Student: The target is holin, with this sequence: MTFGDFMAYAIPFSIFFASGFGTYWLAKRRLYTGIKFFWIAWVLFTVGMLSSLSALGTWDGLLYAALLIGISAPSGLGGMVGALVGKARQERAEDDDTP

The starting minibinder is: PWYAWFALRILGAHREMFRIMYRIFVDVAAETIIELEANRAVRALKRRAREEGMSPEEVRELKRRIREAYEERIRERRARA

Predicted starting complex, target first:
């Protein structure tokens, strides 16, 4: 396995877990404004990459397709999972603390 | 261009990468939804307990039974996966 092959898998998985941990932490602390900004930034990034993908250059289009697959999709999936888990855990802790 | 090699590697790996991520996402999401249902059931129990004046011991026991039932559902899901 070459260094390039390792990086092609490592970067998307790292982004997936980082975004999941980020939204998990935000949900756990009830920082829903922060989760809102995460999704706004995600939408802006995705729209920006999609708009740039319409560029006609073969290498430029390839770059933007790779950014969508390698960053936008993993961060979206991770963000959704983290927010759900954080909400569930925060609610359970709140329920245990109150009679 | 220097980034073309990395871009081609990411594009070539995309199916396997997303298959793994999607499986993780689905597994965790399904279990979390079950946990959220348990949270709702416990909150419904607490509302009923206040209305009926249930003792703290009775509430604790029924809450435990609710949590155990949903944990069994999670174990059954994991066994099928």
């Amino acid at each position: 396995m070459t260094f390039g092959d390792f990086m092609a898998y490592a970067i998307p998985f790292s982004i997936f877990f980082a975004s999941g941990f980020g939204t998990y932490w935000l949900a756990k602390r009830r920082l829903y404004t922060g989760i809102k900004f995460f999704w706004i930034a995600w939408v802006l990034f995705t729209v920006g990459m999609l708009s740039s993908l319409s560029a006609l250059g073969t290498w430029d289009g390839l770059l933007y397709a790779a950014l969508l697959i390698g960053i936008s999709a993993p961060s979206g999936l991770g963000g959704m999972v983290g927010a759900l888990v954080g909400k569930a855990r925060q609610e359970r802790a709140e329920d245990d603390d109150t009679p | 261009p220097w980034y073309a090699w990395f871009a081609l590697r990411i594009l070539g790996a995309h199916r396997e990468m997303f298959r793994i991520m999607y499986r993780i996402f689905v597994d965790v999401a399904a279990e979390t939804i079950i946990e959220l249902e348990a949270n709702r059931a416990v909150r419904a129990l607490k509302r009923r307990a206040r209305e009926e004046g249930m003792s703290p011991e009775e509430v604790r026991e029924l809450k435990r039974r609710i949590r155990e039932a949903y944990e069994e559902r999670i174990r059954e899901r994991r066994a099928r996966a």

Every structure and binding outcome here comes from a prediction, and none from a measurement. What does the first step, E16L/E35D/R43E, do to the binder?

Tutor: Predicted affinity is about unchanged, so the starting design remains the reference, the best design so far. All three substitutions lie on the binder's first helix. Glu43 gives up Arg43's salt bridges to target Glu94 and Asp95 and sits among like charges, while positions 16 and 35 loosen their contacts. A new salt bridge from binder Arg40 to target Glu91 may partly compensate.

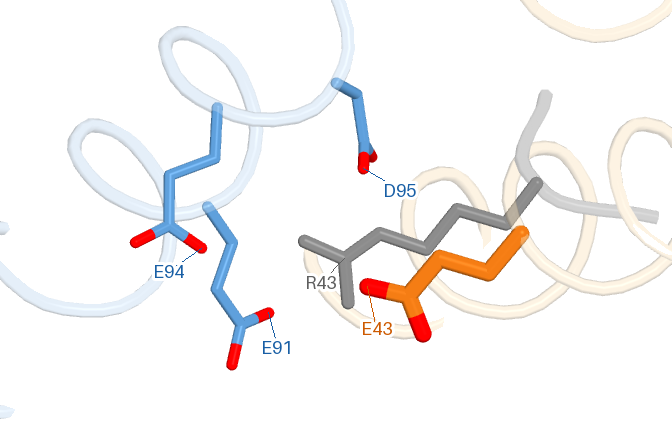
R43E is shown with the old side chain in gray, the new one in orange, and target Glu91, Glu94 and Asp95 in blue. Dashes in these pictures mark polar contacts in a single prediction; the text counts only contacts that most of the models share.

Student: What about Y22L/T32A?

Tutor: It outperforms the start in silico and becomes the reference. Tyr22 has no lasting target contact, whereas Leu22 meets target Leu77, a natural hydrophobic pairing. Farther along the helix, Ala32 keeps threonine's contacts with target Leu84 and Val85 while shedding a polar hydroxyl. Both plausibly suit this nonpolar surface, but their contributions cannot be separated.

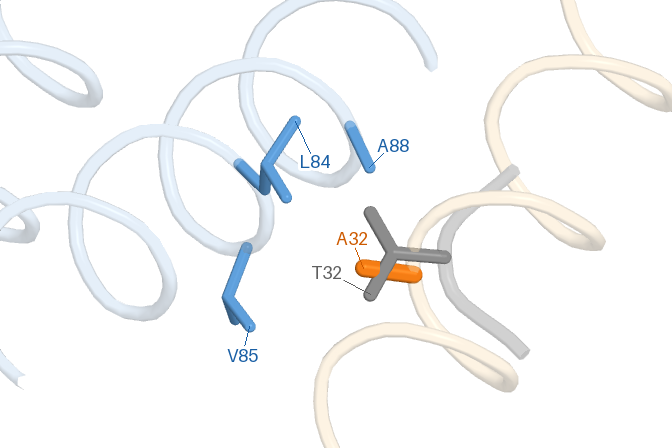
T32A is shown beside target Leu84, Val85 and Ala88.

Student: How does A29L fare?

Tutor: It ties with the reference in silico and is not kept. Like alanine, leucine only grazes target Val81 and Leu84, so the added bulk seems to find nothing to fill.

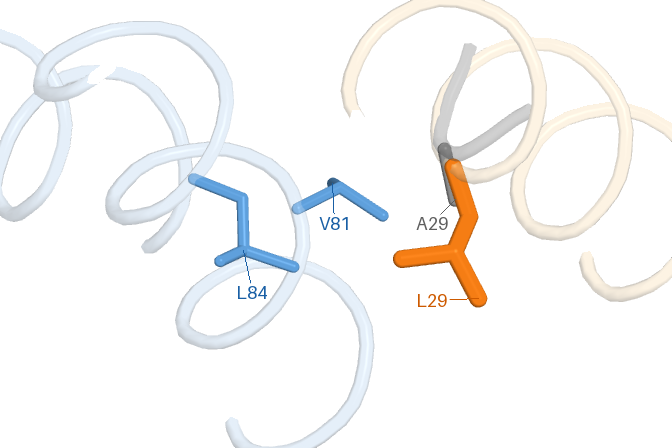
A29L appears with target Val81 and Leu84.

Student: And F25L/K63Y?

Tutor: Predicted affinity falls sharply, and the reference stands. Binder Phe25 normally rests against target Leu77, Met80 and Val81, while Lys63, on the binder's second helix, forms a salt bridge with target Asp96. Leucine offers less hydrophobic surface, and tyrosine removes the charge. Either could matter, but the variant cannot be placed reliably on the target, so its contacts are unknown.

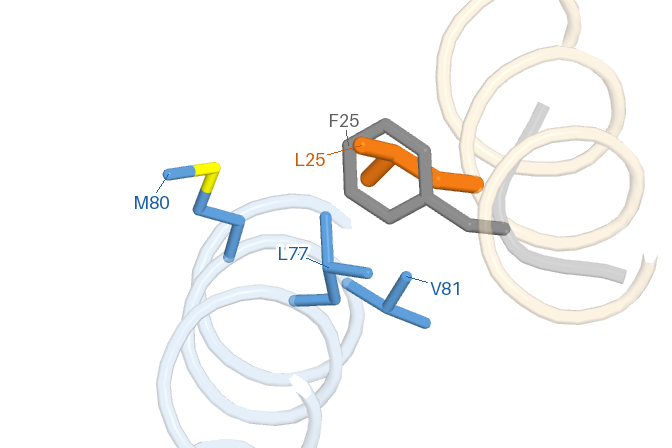
F25L is drawn with target Leu77, Met80 and Val81.

Student: What happens with L36W/K46A?

Tutor: This design is predicted to bind more weakly and is dropped. Binder Leu36 fits against target Lys87 and Ala88, but tryptophan only brushes that region, and binder Asn39 loses its hydrogen bond to target Glu91. The large ring may fit poorly. Ala46 also gives up lysine's hydrogen bonds to target Asp95 and Thr98, so the loss cannot be assigned to one substitution.

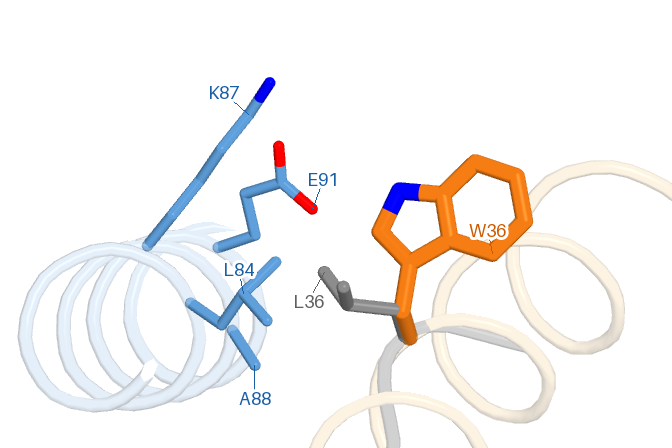
L36W is shown near target Leu84, Lys87, Ala88 and Glu91.

Student: How about H14V/M17V/E35V?

Tutor: It underperforms in silico by a wide margin and is discarded. In the reference, binder His14 touches target Ile69, Met17 lies against target Tyr9, Pro12 and Phe13, and Glu35 meets target Ala88. Valine is short, branched and less favorable in a helix, so three together may disturb both packing and backbone. With no dependable model of this complex, the cause stays open.

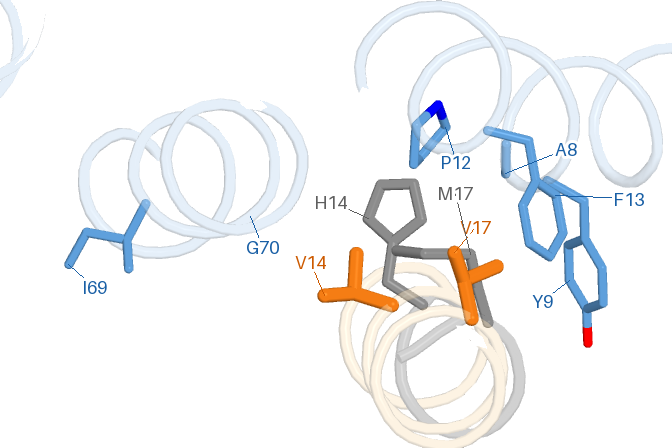
M17V and H14V appear with target Ala8, Tyr9, Pro12, Phe13, Ile69 and Gly70.

Student: What does A81Q do?

Tutor: Predicted affinity rises, making this the new reference. Position 81 is the binder's C-terminal residue, and neither alanine nor glutamine holds a contact with the target. Binder Val42 gains one with target Asp95, but the contacts do not really explain the improvement.

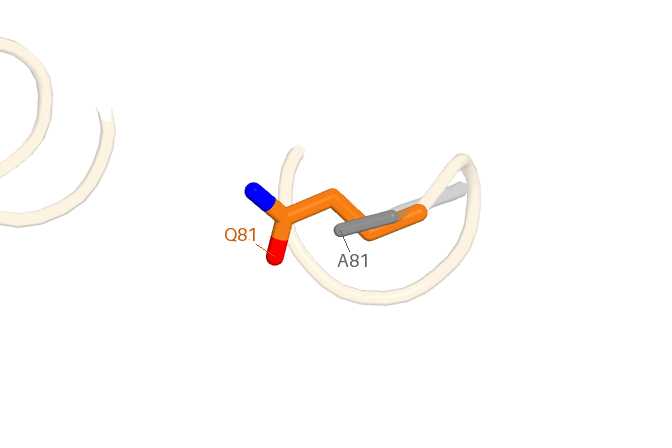
A81Q is shown with no target residue close enough to draw.

Student: And W5P?

Tutor: It is predicted to bind more tightly and is carried forward. Neither residue engages the target steadily, although nearby binder Tyr3 gains a contact with target Trp59 and the Val42 contact disappears. Position 5 is near the start of the first helix, where proline is well tolerated, so the effect may come through local backbone shape.

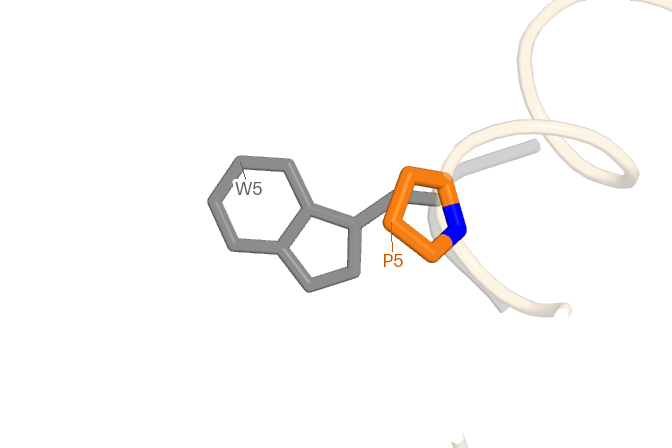
W5P is drawn without target residues, as none lies close enough.

Student: What comes of A13S/I20E?

Tutor: Predicted affinity falls, so neither is kept. Ser13 retains alanine's contact with target Tyr9, but Glu20 scarcely reaches target Phe13, which Ile20 sits against. Binder Glu16 also loses touch with target Tyr9. Putting a charge opposite an aromatic ring is a plausible cost, though the more polar serine may contribute too.

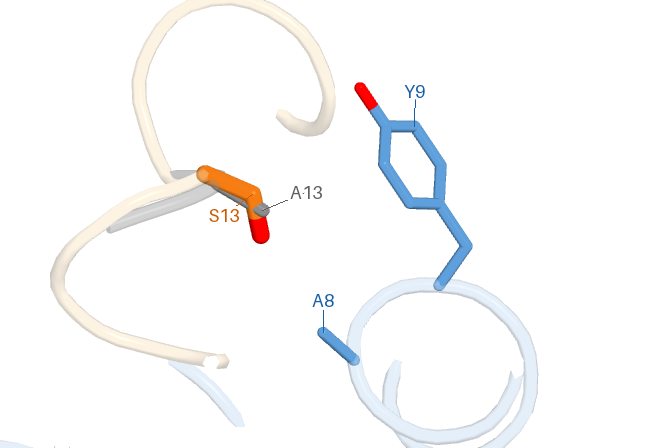
A13S appears beside target Ala8 and Tyr9.

Student: How does L36M compare with the reference?

Tutor: It underperforms in silico, and Leu36 stays. Methionine reaches the same target residues, Lys87 and Ala88, yet binder Arg43 loses its salt bridge to target Glu94 and its packing against Asp95. Together with the tryptophan step, this suggests that leucine's compact shape seats this stretch of helix better.

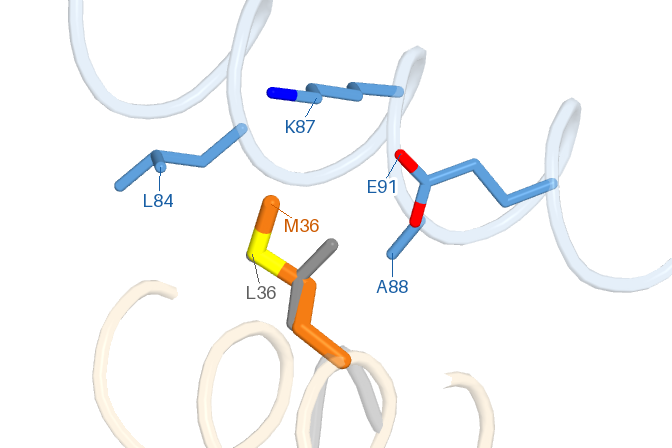
L36M is drawn with target Leu84, Lys87, Ala88 and Glu91.

Student: What is the result of Y3W/R9P/K46S?

Tutor: The design is predicted to bind more tightly and takes over as the reference. In the binder's N-terminal loop, Trp3 loses tyrosine's hydrogen bonds but spreads over target Trp59, Leu62 and Leu63. Pro9 stays against target Gly4, giving up arginine's polar links to target Thr2 and Asp5. Meanwhile, binder Phe6 and Ile10 pick up target Phe3 and Ile11, respectively.

Ser46 lets go of the target's tail, where binder Arg50 now hydrogen-bonds to the backbone of Pro99. Added hydrophobic packing seems to outweigh the lost polar contacts, though no single substitution can take the credit.

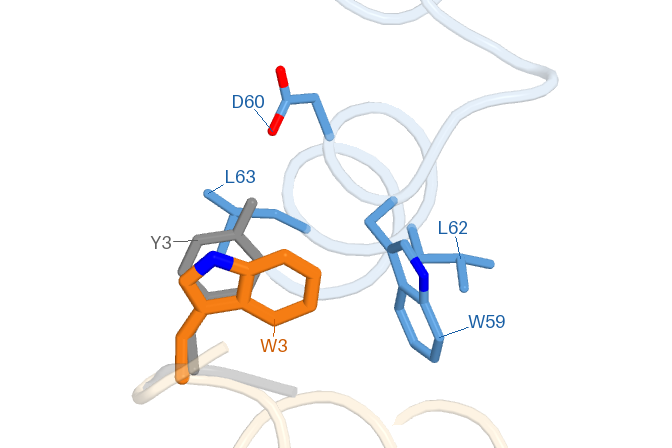
Y3W is shown with target Trp59, Asp60, Leu62 and Leu63.

Student: What about E16V/F25R?

Tutor: Predicted affinity drops steeply, and the pair is rejected. The reference has binder Glu16 against target Tyr9 and Phe25 against target Leu77, Met80 and Val81. The variant has no trustworthy bound arrangement, but burying arginine's charge in that oily patch would probably be costly. Both steps that replace Phe25 fare very badly, although each includes another substitution.

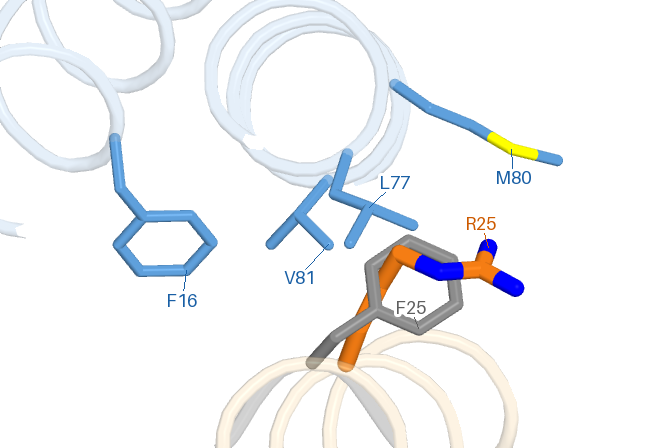
F25R appears with target Phe16, Leu77, Met80 and Val81.

Student: And W3Y/P5W/A32T, which restores three starting residues?

Tutor: It is predicted to bind more weakly, so the reference holds. Tyr3 does not keep tryptophan's contacts around target Trp59, Trp5 finds no stable partner, and binder Phe6, Ile10 and Leu11 all lose contacts. Thr32 still meets target Leu84 and Val85. This points toward a loosened binder N-terminus, without isolating a cause.

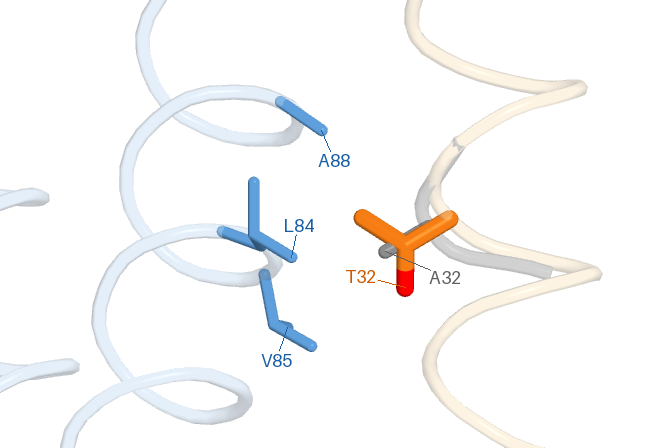
A32T is drawn beside target Leu84, Val85 and Ala88.

Student: What does I24M change?

Tutor: Predicted affinity stays about level, and Ile24 is retained. In the middle of the first helix, methionine exchanges isoleucine's contact with target Phe16 for target Phe13 and Phe17. It looks like an even trade among aromatic partners.

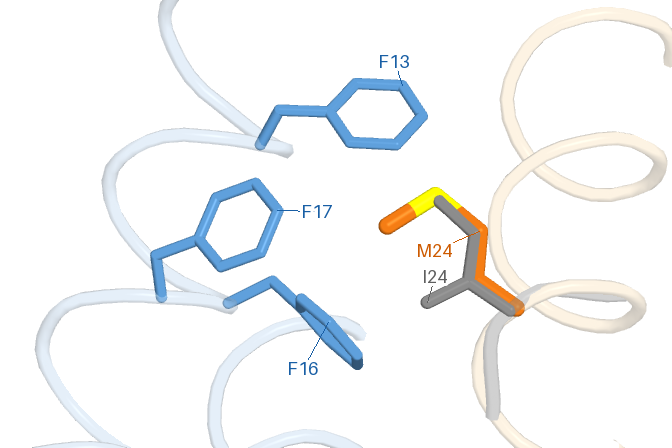
I24M is shown with target Phe13, Phe16 and Phe17.

Student: How does P5L/A13F do?

Tutor: It underperforms heavily in silico and is not adopted. Leu5 loses proline's faint contact with target Phe3 and Gly4. Binder Ala13 skims target Ala8 and Tyr9, and the much larger phenylalanine skims only Ala8. Binder Pro1 and Trp3 both leave target Trp59, and binder Phe6 leaves target Phe3. Removing the proline, adding bulk at 13, or both may shift this end of the binder.

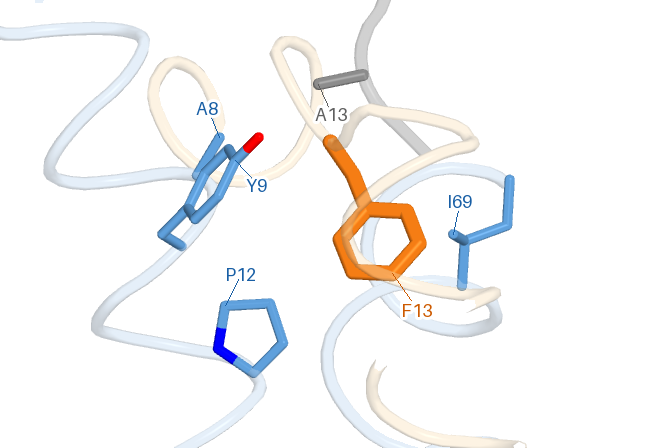
A13F appears with target Ala8, Tyr9, Pro12 and Ile69.

Student: What happens with E16V/M17V?

Tutor: It is predicted to bind about as well as the reference, which stays in place. Val16 keeps the contact with target Tyr9, and Val17 keeps those with target Tyr9, Pro12 and Phe13. Each substitution also appears in an earlier large loss, so their tolerance here shifts suspicion toward F25R in one case and H14V or E35V in the other, although the surrounding sequences differ.

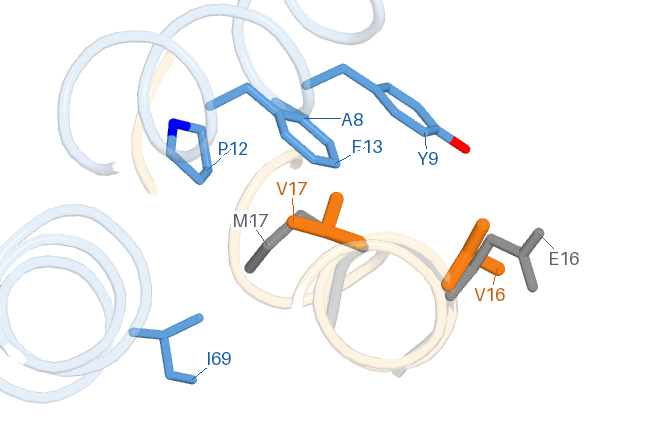
M17V and E16V are drawn with target Ala8, Tyr9, Pro12, Phe13 and Ile69.

Student: And I20M?

Tutor: Predicted affinity hardly moves, so Ile20 remains. Methionine preserves the contact with target Phe13 and also reaches target Tyr9, to no evident benefit. Compared with the glutamate step, this suggests that staying hydrophobic matters more here than exact shape.

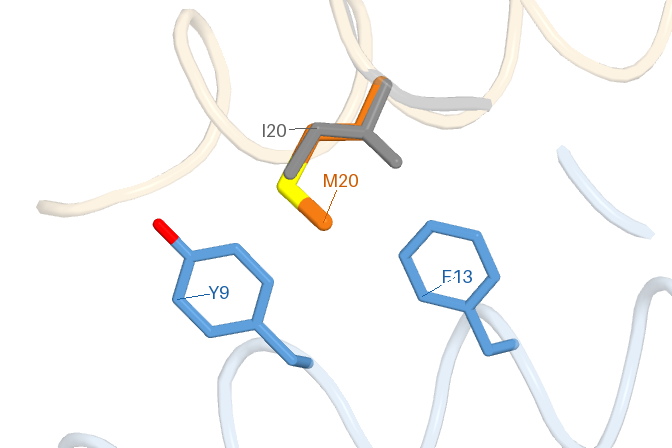
I20M is shown beside target Tyr9 and Phe13.

Student: Which design is best overall?

Tutor: The one carrying Y3W/W5P/R9P/Y22L/T32A/K46S/A81Q, which is predicted to bind far more tightly than the start and has a confidently modelled interface. Its sequence is: PWWAPFALPILGAHREMFRIMLRIFVDVAAEAIIELEANRAVRALSRRAREEGMSPEEVRELKRRIREAYEERIRERRARQ

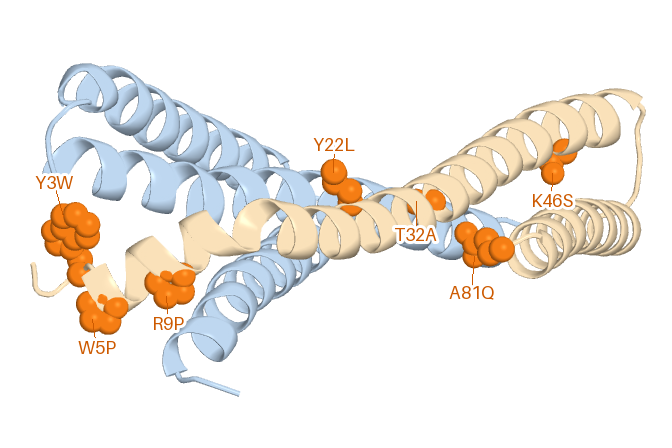
The whole final complex is shown with the target in pale blue, the binder in pale orange, and side chains that differ from the start as orange spheres.

Student: So what does this target want from a binder?

Tutor: The predictions favor a long helix with a continuous hydrophobic face. At its center, binder Phe18, Met21, Leu22 and Phe25 cover the target surface from Ile69 to Val81, and the aromatic ring at 25 looks especially worth keeping. Binder positions 17, 20 and 24 face the target's aromatic residues and accept more than one nonpolar shape. Farther along, the favored choices are a small alanine at 32 and leucine at 36.

At the binder's N-terminus, the predictions favor Trp3 against target Trp59, Leu62 and Leu63, together with prolines at 5 and 9, though only Pro5 is tested alone. Near the target's charged end, binder Asn39, Arg43, Lys63 and Glu71 supply hydrogen bonds and salt bridges, but some polar links, such as those at 43 and 46, appear expendable. Binder Gln81 is favored for reasons the contacts leave unclear.

The predictions argue against methionine at 36. Less certainly, because these substitutions come in combinations, they also argue against replacing Phe25, a charge at 20, bulky rings at 13 or 36, removing Pro5, and valines at 14 and 35.